# Fitting a helical minibinder to a DUF4315 family protein

The surface this binder covers, on a bacterial DUF4315 family protein, is mostly helical. It runs from a polar stretch rich in glutamate into a hydrophobic patch of aliphatic and aromatic side chains. The binder, 69 residues long, lays its first helix across both regions and brings its second helix against the aromatic part.

Target sequence: MATVEKIRKDIEKAKEKISAQQKRLRELEAQLTEEENLEIVRMVKAVRMDNKELTAFLKAYASGLITLPDGMMEAEAAAEPDDEDTEDSDHEE

Starting binder sequence: SSEEEERQVALVELFMALMGHTIARLRRQGITVSKEDIKEMYEFNLDFLREQGKEYAYEILLEKYEAFQ

Predicted structure:
């Protein structure tokens, strides 16, 4: 077997192994992020904040150095009207 | 009062978890999180608790901050 041919084959095998490891790492990181987000959601529910407190909490965290899990951004989305023709201030007069 | 204290303990646990998860995520991305950065996170959380009138939670988190320093 030629030395060049063997080295090329070994290079391709190494590239496949690296690709498989990178995929496994991405899958593990996604799992970890999901579990962290679920933990935070459960803890937020346990605090039993009302909507005003929750909105203030999420705004404070979003403006600081600390980023919130995606699931906790739901309070900011709920504070924005989905109906762009109607806003909360319209109901206040 | 016992129910409110339980809620404030849960709030401190939430802040500690948020801080820990955020630090771990930044480090996985290769971003340096120094001791001074973590002190700023503590101070930000303490300021929020004081502004929201969560005095029981504030005292608990302050004790953790003092132990961290």
């Amino acid at each position: 077997m030629a030395t060049v041919e063997k080295i090329r084959k070994d290079i391709e095998k190494a590239k496949e192994k690296i690709s498989a490891q990178q995929k496994r790492l991405r899958e593990l990181e996604a799992q970890l992020t999901e579990e962290e987000n679920l933990e935070i959601v459960r803890m937020v529910k346990a605090v039993r904040m009302d909507n005003k407190e929750l909105t203030a909490f999420l705004k404070a965290y979003a403006s600081g150095l600390i980023t919130l899990p995606d699931g906790m951004m739901e309070a900011e989305a709920a504070a924005e009207p989905d109906d762009e023709d109607t806003e909360d201030s319209d109901h206040e007069e | 009062s016992s129910e409110e204290e339980e809620r404030q303990v849960a709030l401190v646990e939430l802040f500690m978890a948020l801080m820990g998860h955020t630090i771990a995520r930044l480090r996985r991305q290769g971003i340096t999180v120094s001791k001074e950065d973590i002190k700023e996170m503590y101070e930000f959380n303490l300021d929020f608790l004081r502004e929201q009138g969560k005095e029981y939670a504030y005292e608990i988190l302050l004790e953790k901050y003092e132990a961290f320093q």

All structures and outcomes here are computed predictions, with no binding measurements behind them. Each trial alters the reference, meaning the best design so far, and is compared with it. Changes are always made in the binder.

## The first helix

Trial 1 makes the change Arg7Tyr. In the starting design, the binder's Arg7 lies against the target's Arg48. The variant ranks lower, and the model cannot place it on the target with confidence. Removing one of two neighbouring positive charges might seem helpful, and without a reliable structure the result goes unexplained.

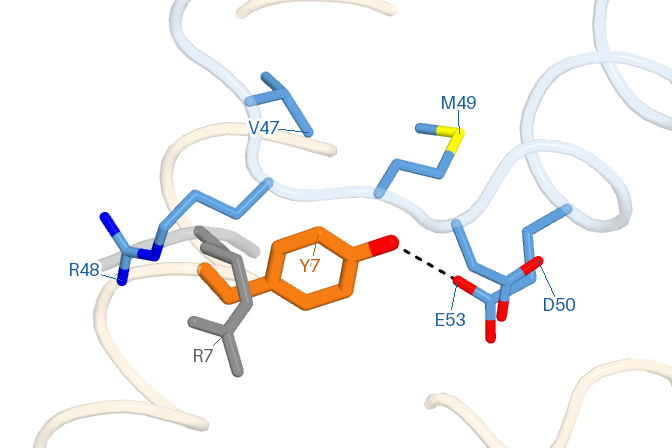
Arg7Tyr, with the old side chain in gray, the new one in orange, and target residues including Val47, Arg48 and Glu53 in blue. Each close-up shows one of several predicted models, with close polar atoms joined by dashes; some don't hold up in repeat predictions, and the text doesn't count them.

Trial 2 pairs Leu18Tyr with Thr22Asn. Leu18 nestles among the target's Ile40, Phe57 and Tyr61, while Thr22 has no consistent partner. The pair is expected to reduce affinity. No dependable binding mode emerges. Tyrosine may be too large and polar for the space leucine fills, though asparagine, a poor helix former, could also contribute.

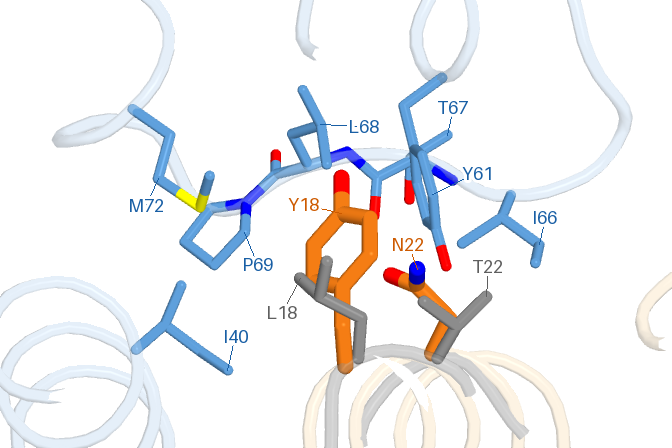
Leu18Tyr and Thr22Asn, overlaid on the reference pose, near target Ile40, Tyr61, Thr67 and Leu68.

Trial 3 tests Arg25Tyr. The arginine forms a salt bridge with the target's Glu36 and a hydrogen bond with its Asn37. This design ranks lower, and its placement is uncertain. Tyrosine can donate a hydrogen bond but has no positive charge, so it is probably a poorer partner for the glutamate.

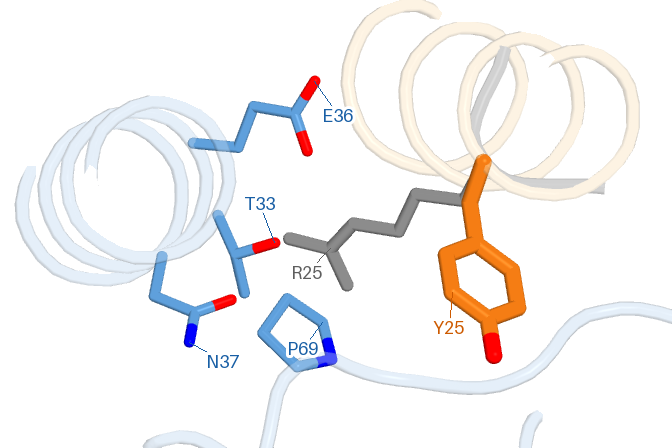
Arg25Tyr beside target Thr33, Glu36, Asn37 and Pro69.

Trial 4 combines Glu3Asp and Leu14Met. Glu3 makes no lasting contact, whereas Leu14 sits among the target's Ile40, Met43, Val44 and Phe57. Affinity is expected to fall, and the model settles on no clear complex. Flexible methionine may fill this site less snugly than branched leucine, but the effects of the two changes cannot be separated.

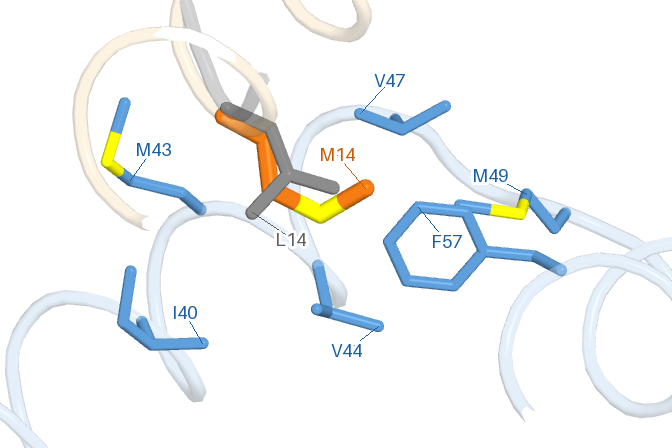
Leu14Met, overlaid on the reference pose, among target Ile40, Met43, Val44 and Phe57.

## Around the hydrophobic patch

Trial 5 introduces Ala10Val and Asn45Leu. Ala10 rests on the target's Val47, and Asn45, in the binder's second helix, only grazes the target's Tyr61. The variant ranks lower and yields no trustworthy contacts. Valine could crowd a close approach between helices, or leucine could be unsuited to a polar position.

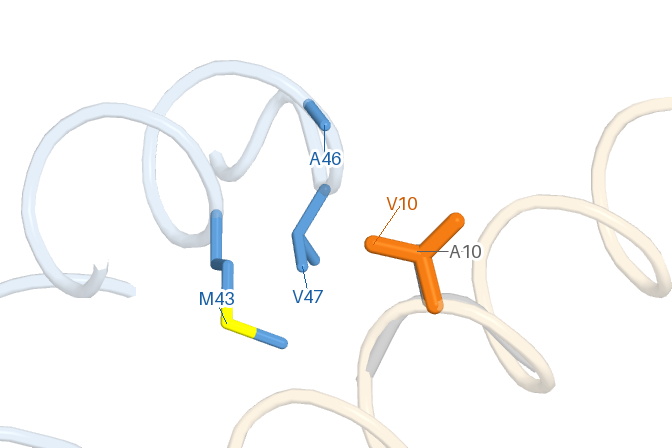
Ala10Val, overlaid on the reference pose, facing target Met43, Ala46 and Val47.

Trial 6 makes Asn45Ala alone, shortening the residue that brushes the target's Tyr61. The change is expected to reduce affinity, and it leaves the binding mode unresolved. Such a faint original contact hardly explains the loss, but the amide may matter more than the starting structure suggests.

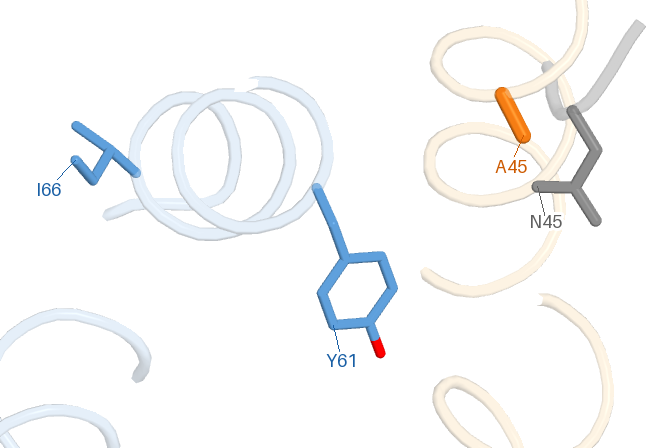
Asn45Ala near target Tyr61 and Ile66.

Trial 7 brings together Phe15Pro and Ala17Gly. Phe15 leans on the target's Phe57, and Ala17 on its Met43. This design ranks below the reference and cannot be positioned reliably. Proline lacks the backbone hydrogen that a helix uses for bonding, and glycine adds flexibility, so either could unsettle the first helix while also removing nonpolar surface.

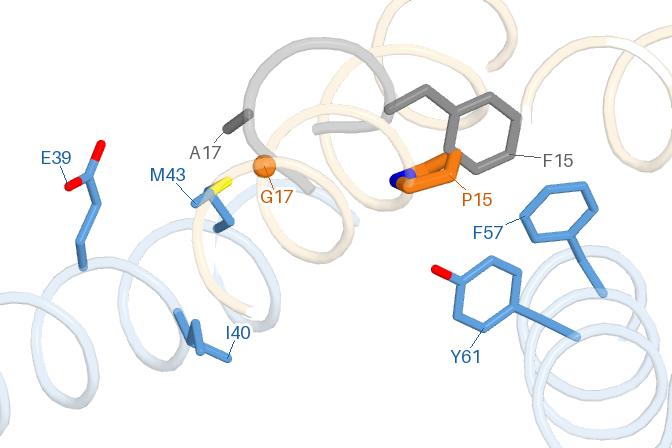
Phe15Pro and Ala17Gly with target Ile40, Met43, Phe57 and Tyr61.

Trial 8 makes His21Asn and Asp37Glu. His21 touches the target's Glu36 and Ile40 and hydrogen bonds to its Glu39, while the binder's Asp37 has no regular partner. The pair is expected to enhance affinity, and this design becomes the reference.

Asn21 keeps only the contact with Glu36, Glu37 stays unengaged, and the binder's Arg28 now reaches the target's Glu29. A smaller residue at 21 may let the helix settle more comfortably, although neither change is tested alone. A design can evidently give up a hydrogen bond and still rank higher.

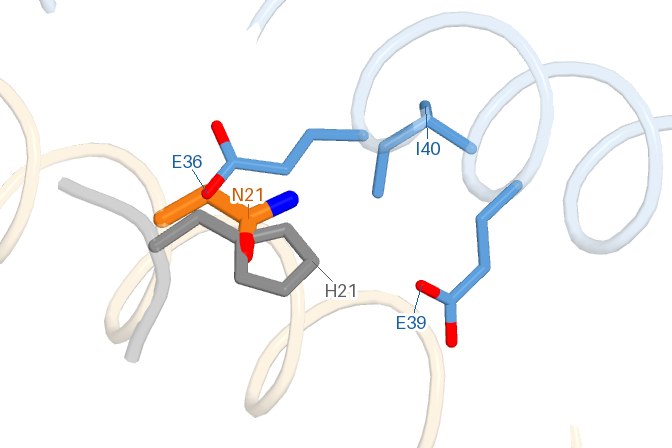
His21Asn beside target Glu36, Glu39 and Ile40.

Trial 9 applies Leu14Met and Gln52Met to the new reference. Leu14 still contacts the target's Ile40, Met43, Val44 and Phe57, and Gln52 just skims its Ala56. The variant ranks far lower, with no convincing bound arrangement. Methionine at 14 has now accompanied a loss in two backgrounds, which suggests that leucine's shape matters, though a second change is present each time.

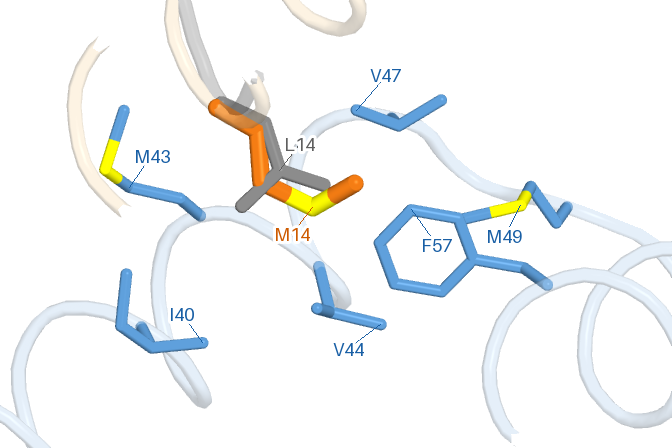
Leu14Met, superimposed on the reference pose, with target Ile40, Met43, Val44, Val47 and Phe57.

## The aromatic region and the interface margins

Trial 10 tests Asn45Ser. In the current reference, Asn45 makes a hydrogen bond to the target's Tyr61. The change is expected to reduce affinity. Serine makes only glancing contact with target Phe57 and Tyr61, and the binder shifts: its Leu14 trades target Phe57 for Val47, and its Phe48 leaves target Ala56 and Ala60. Serine is probably too short to preserve a bond that helps align both helices.

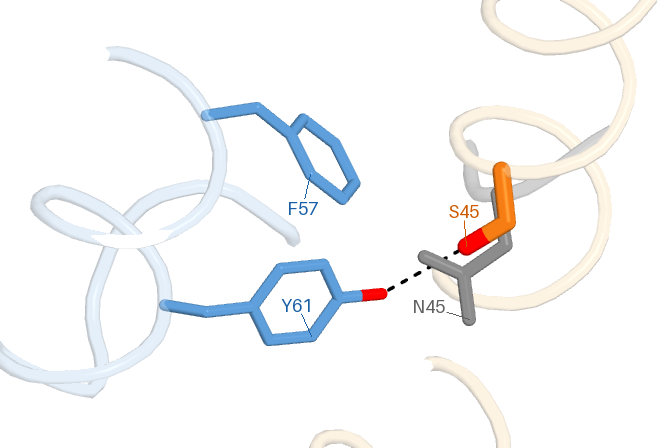
Asn45Ser next to target Phe57 and Tyr61.

Trial 11 makes Leu26Lys, at a first-helix position with no persistent target contact. The design ranks far higher and becomes the reference, carrying His21Asn and Asp37Glu with it.

Lys26 has no persistent partner either, but contacts appear elsewhere. The binder's Glu3 forms a salt bridge with target Arg48, its Ala10 meets target Val47, and its Thr22 hydrogen bonds to the backbone of target Thr67. Lysine tolerates water better than leucine and might favor a better seated helix, but the local contacts do not explain so large a gain.

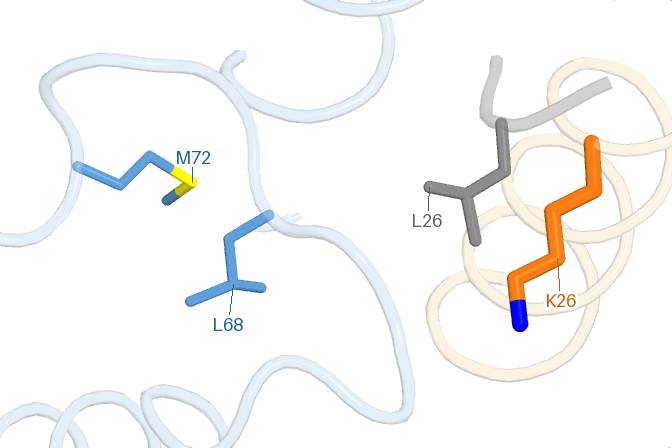
Leu26Lys with target Leu68 and Met72.

Trial 12 introduces Asn45Arg, replacing the amide bonded to the target's Tyr61. It is expected to reduce affinity sharply, and the complex can no longer be modelled with confidence. A long, charged side chain probably cannot reproduce the bond's geometry. Together with the alanine, serine and leucine variants, this points to a need for asparagine's particular length and polarity.

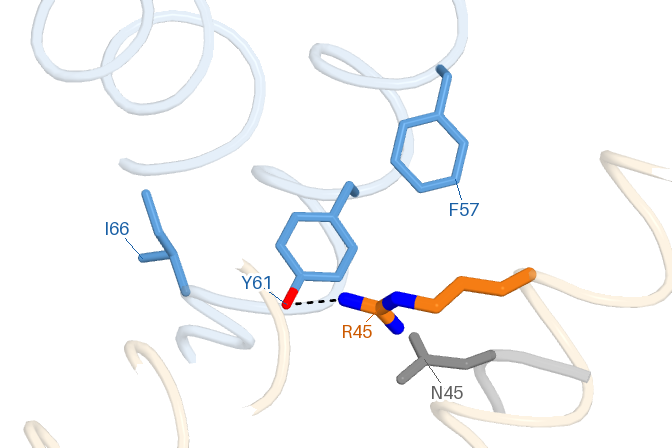
Asn45Arg among target Phe57, Tyr61 and Ile66.

Trial 13 combines Glu3Arg and Arg7Gly. Both original residues face the target's Arg48, Glu3 as a salt bridge partner and Arg7 as a nearby positive charge. The variant ranks far lower and has no well-defined placement. Reversing the charge at 3 likely turns attraction into repulsion, and glycine may loosen the helix. As in trial 1, a design without Arg7 shows no net benefit.

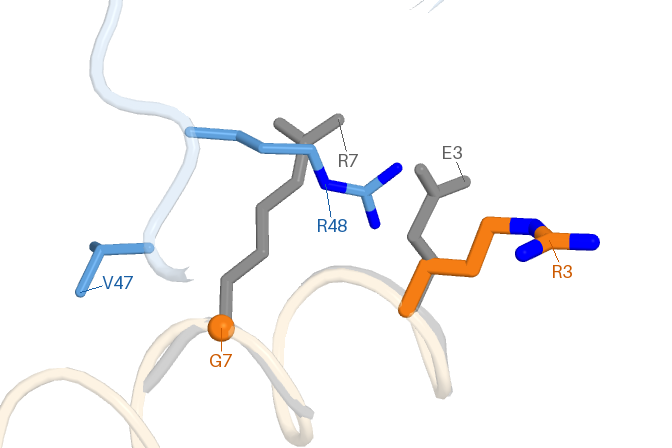
Glu3Arg and Arg7Gly, overlaid on the reference pose, near target Val47 and Arg48.

Trial 14 makes Phe44Met in the second helix, where the ring covers the target's Ala60, Tyr61 and Leu65. Predicted affinity drops. Met44 retains only Leu65. The binder also loses the contacts of Leu14 with target Met43, Thr22 with target Thr67, and Met41 with target Ile66. The broad, rigid ring seems to brace the interface in a way that a slender chain cannot.

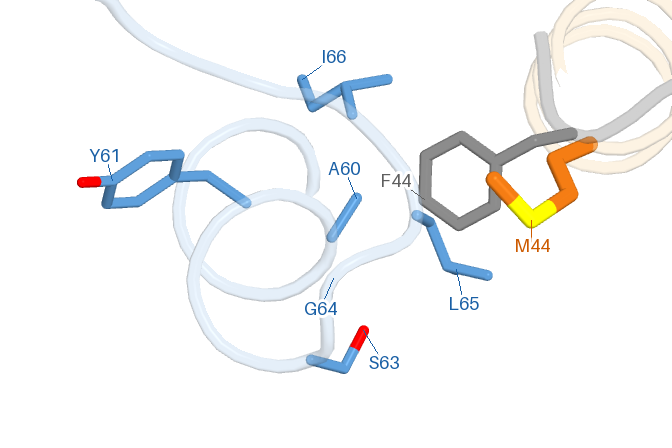
Phe44Met against target Ala60, Tyr61, Leu65 and Ile66.

## The acidic stretch

Trial 15 tests Arg28Met. The arginine lies along the target's Glu29 and forms a salt bridge with its Glu36. The variant ranks about level with the reference, which is retained. Met28 keeps the contact with Glu29 but gives up the salt bridge. That bridge appears dispensable, perhaps because the binder's Arg25 also pairs with Glu36.

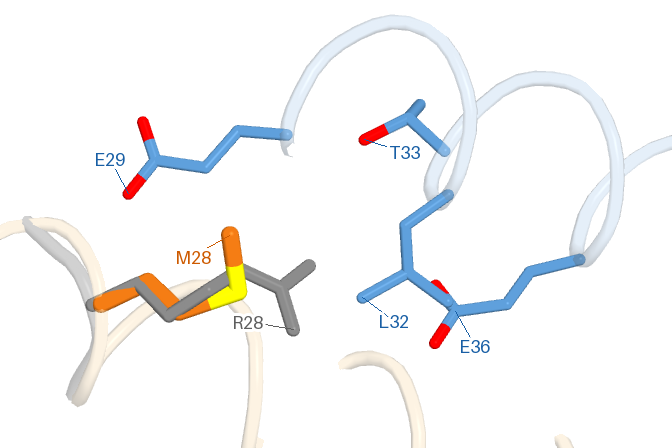
Arg28Met beside target Glu29, Leu32, Thr33 and Glu36.

Trial 16 makes Asn21Gly, removing the side chain that rests on the target's Glu36. This is expected to reduce affinity greatly, and no reliable complex is obtained. Glycine probably leaves a gap and makes the helix more flexible in the middle of its binding face.

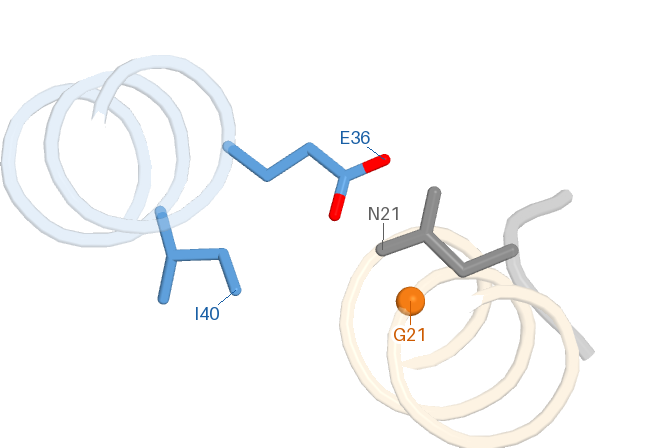
Asn21Gly near target Glu36 and Ile40.

Trial 17 pairs Leu11Phe with Arg28Gln. Leu11 touches the target's Val47, and Arg28 engages its Glu29 and Glu36. The design ranks far lower. Phe11 reaches target Val47 and Met49, and Gln28 hydrogen bonds to target Thr33. However, the binder's Leu14 loses target Ile40 and Met43, and its Arg25 loses the bridge to Glu36.

Since methionine is tolerated at 28, the larger ring at 11 may be levering the helix out of place, although glutamine could have its own cost. The new contacts apparently fail to make up for the central ones lost.

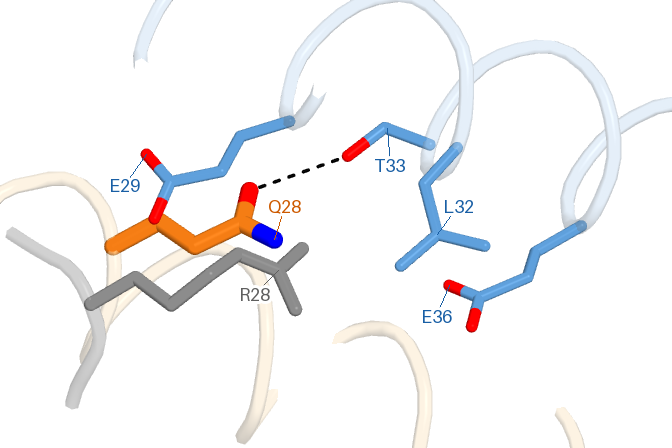
Arg28Gln with target Glu29, Leu32, Thr33 and Glu36.

Trial 18 introduces Asn21Trp, where the asparagine contacts only the target's Glu36. A large reduction in affinity is expected. Tryptophan spreads over target Glu36, Asn37, Ile40 and Pro69, yet the distant salt bridge between binder Glu3 and target Arg48 disappears. Its bulk may disturb the seating of the whole helix. Taken with histidine and glycine, this suggests that position 21 suits a side chain of modest size.

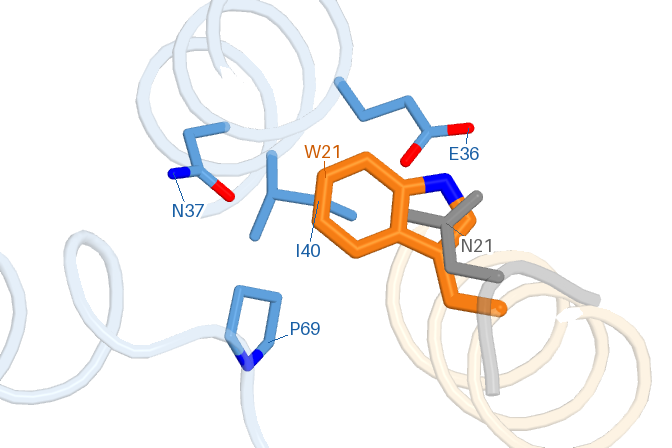
Asn21Trp among target Glu36, Asn37, Ile40 and Pro69.

## The interface as a whole

The best design is the reference established in trial 11. It carries His21Asn, Leu26Lys and Asp37Glu, ranks far higher than the start, and has a confidently predicted interface.

Final binder sequence: SSEEEERQVALVELFMALMGNTIARKRRQGITVSKEEIKEMYEFNLDFLREQGKEYAYEILLEKYEAFQ

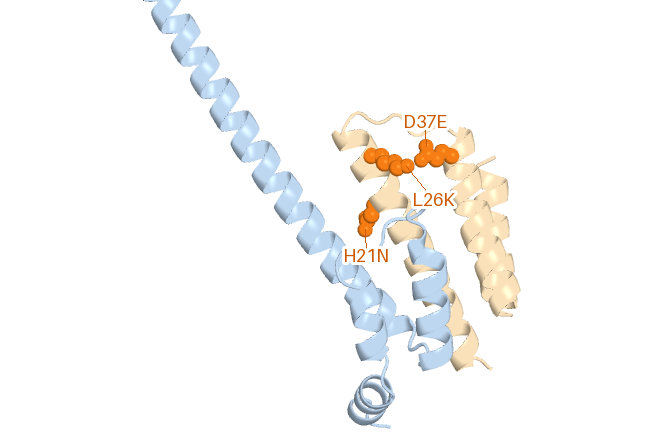
The final complex, with the target in pale blue, the binder in pale orange, and the side chains that differ from the start as orange spheres.

The predictions favor a binder with a closely fitted hydrophobic centre. Leucines at binder positions 14 and 18 share the target's Ile40 and Phe57, while the binder's Ala10, Leu11 and Ala17 cover target Val47 and Met43. Phenylalanines at binder positions 15, 44 and 48 meet the region around target Phe57, Ala60 and Tyr61, with the clearest evidence for a ring at 44.

Among the binder's polar positions, they favor asparagine at 45 for its hydrogen bond to target Tyr61, arginine at 25 opposite target Glu36, and a compact residue such as asparagine at 21. In the modelled complex, binder Glu3 and Lys54 complement target Arg48 and Glu53, and binder Thr22 holds the backbone of a target loop. Position 28 accepts methionine as well as arginine, and lysine is strongly preferred to leucine at 26 despite making no lasting contact.

The predictions argue against glycine or proline in the first helix, tryptophan at 21 and methionine at 44. Less certainly, because those changes came in pairs, they also disfavor methionine at 14 and larger residues at 10, 11 and 18. On this target, extra contacts at one position are not expected to help when they cost the fit of the rest of the interface.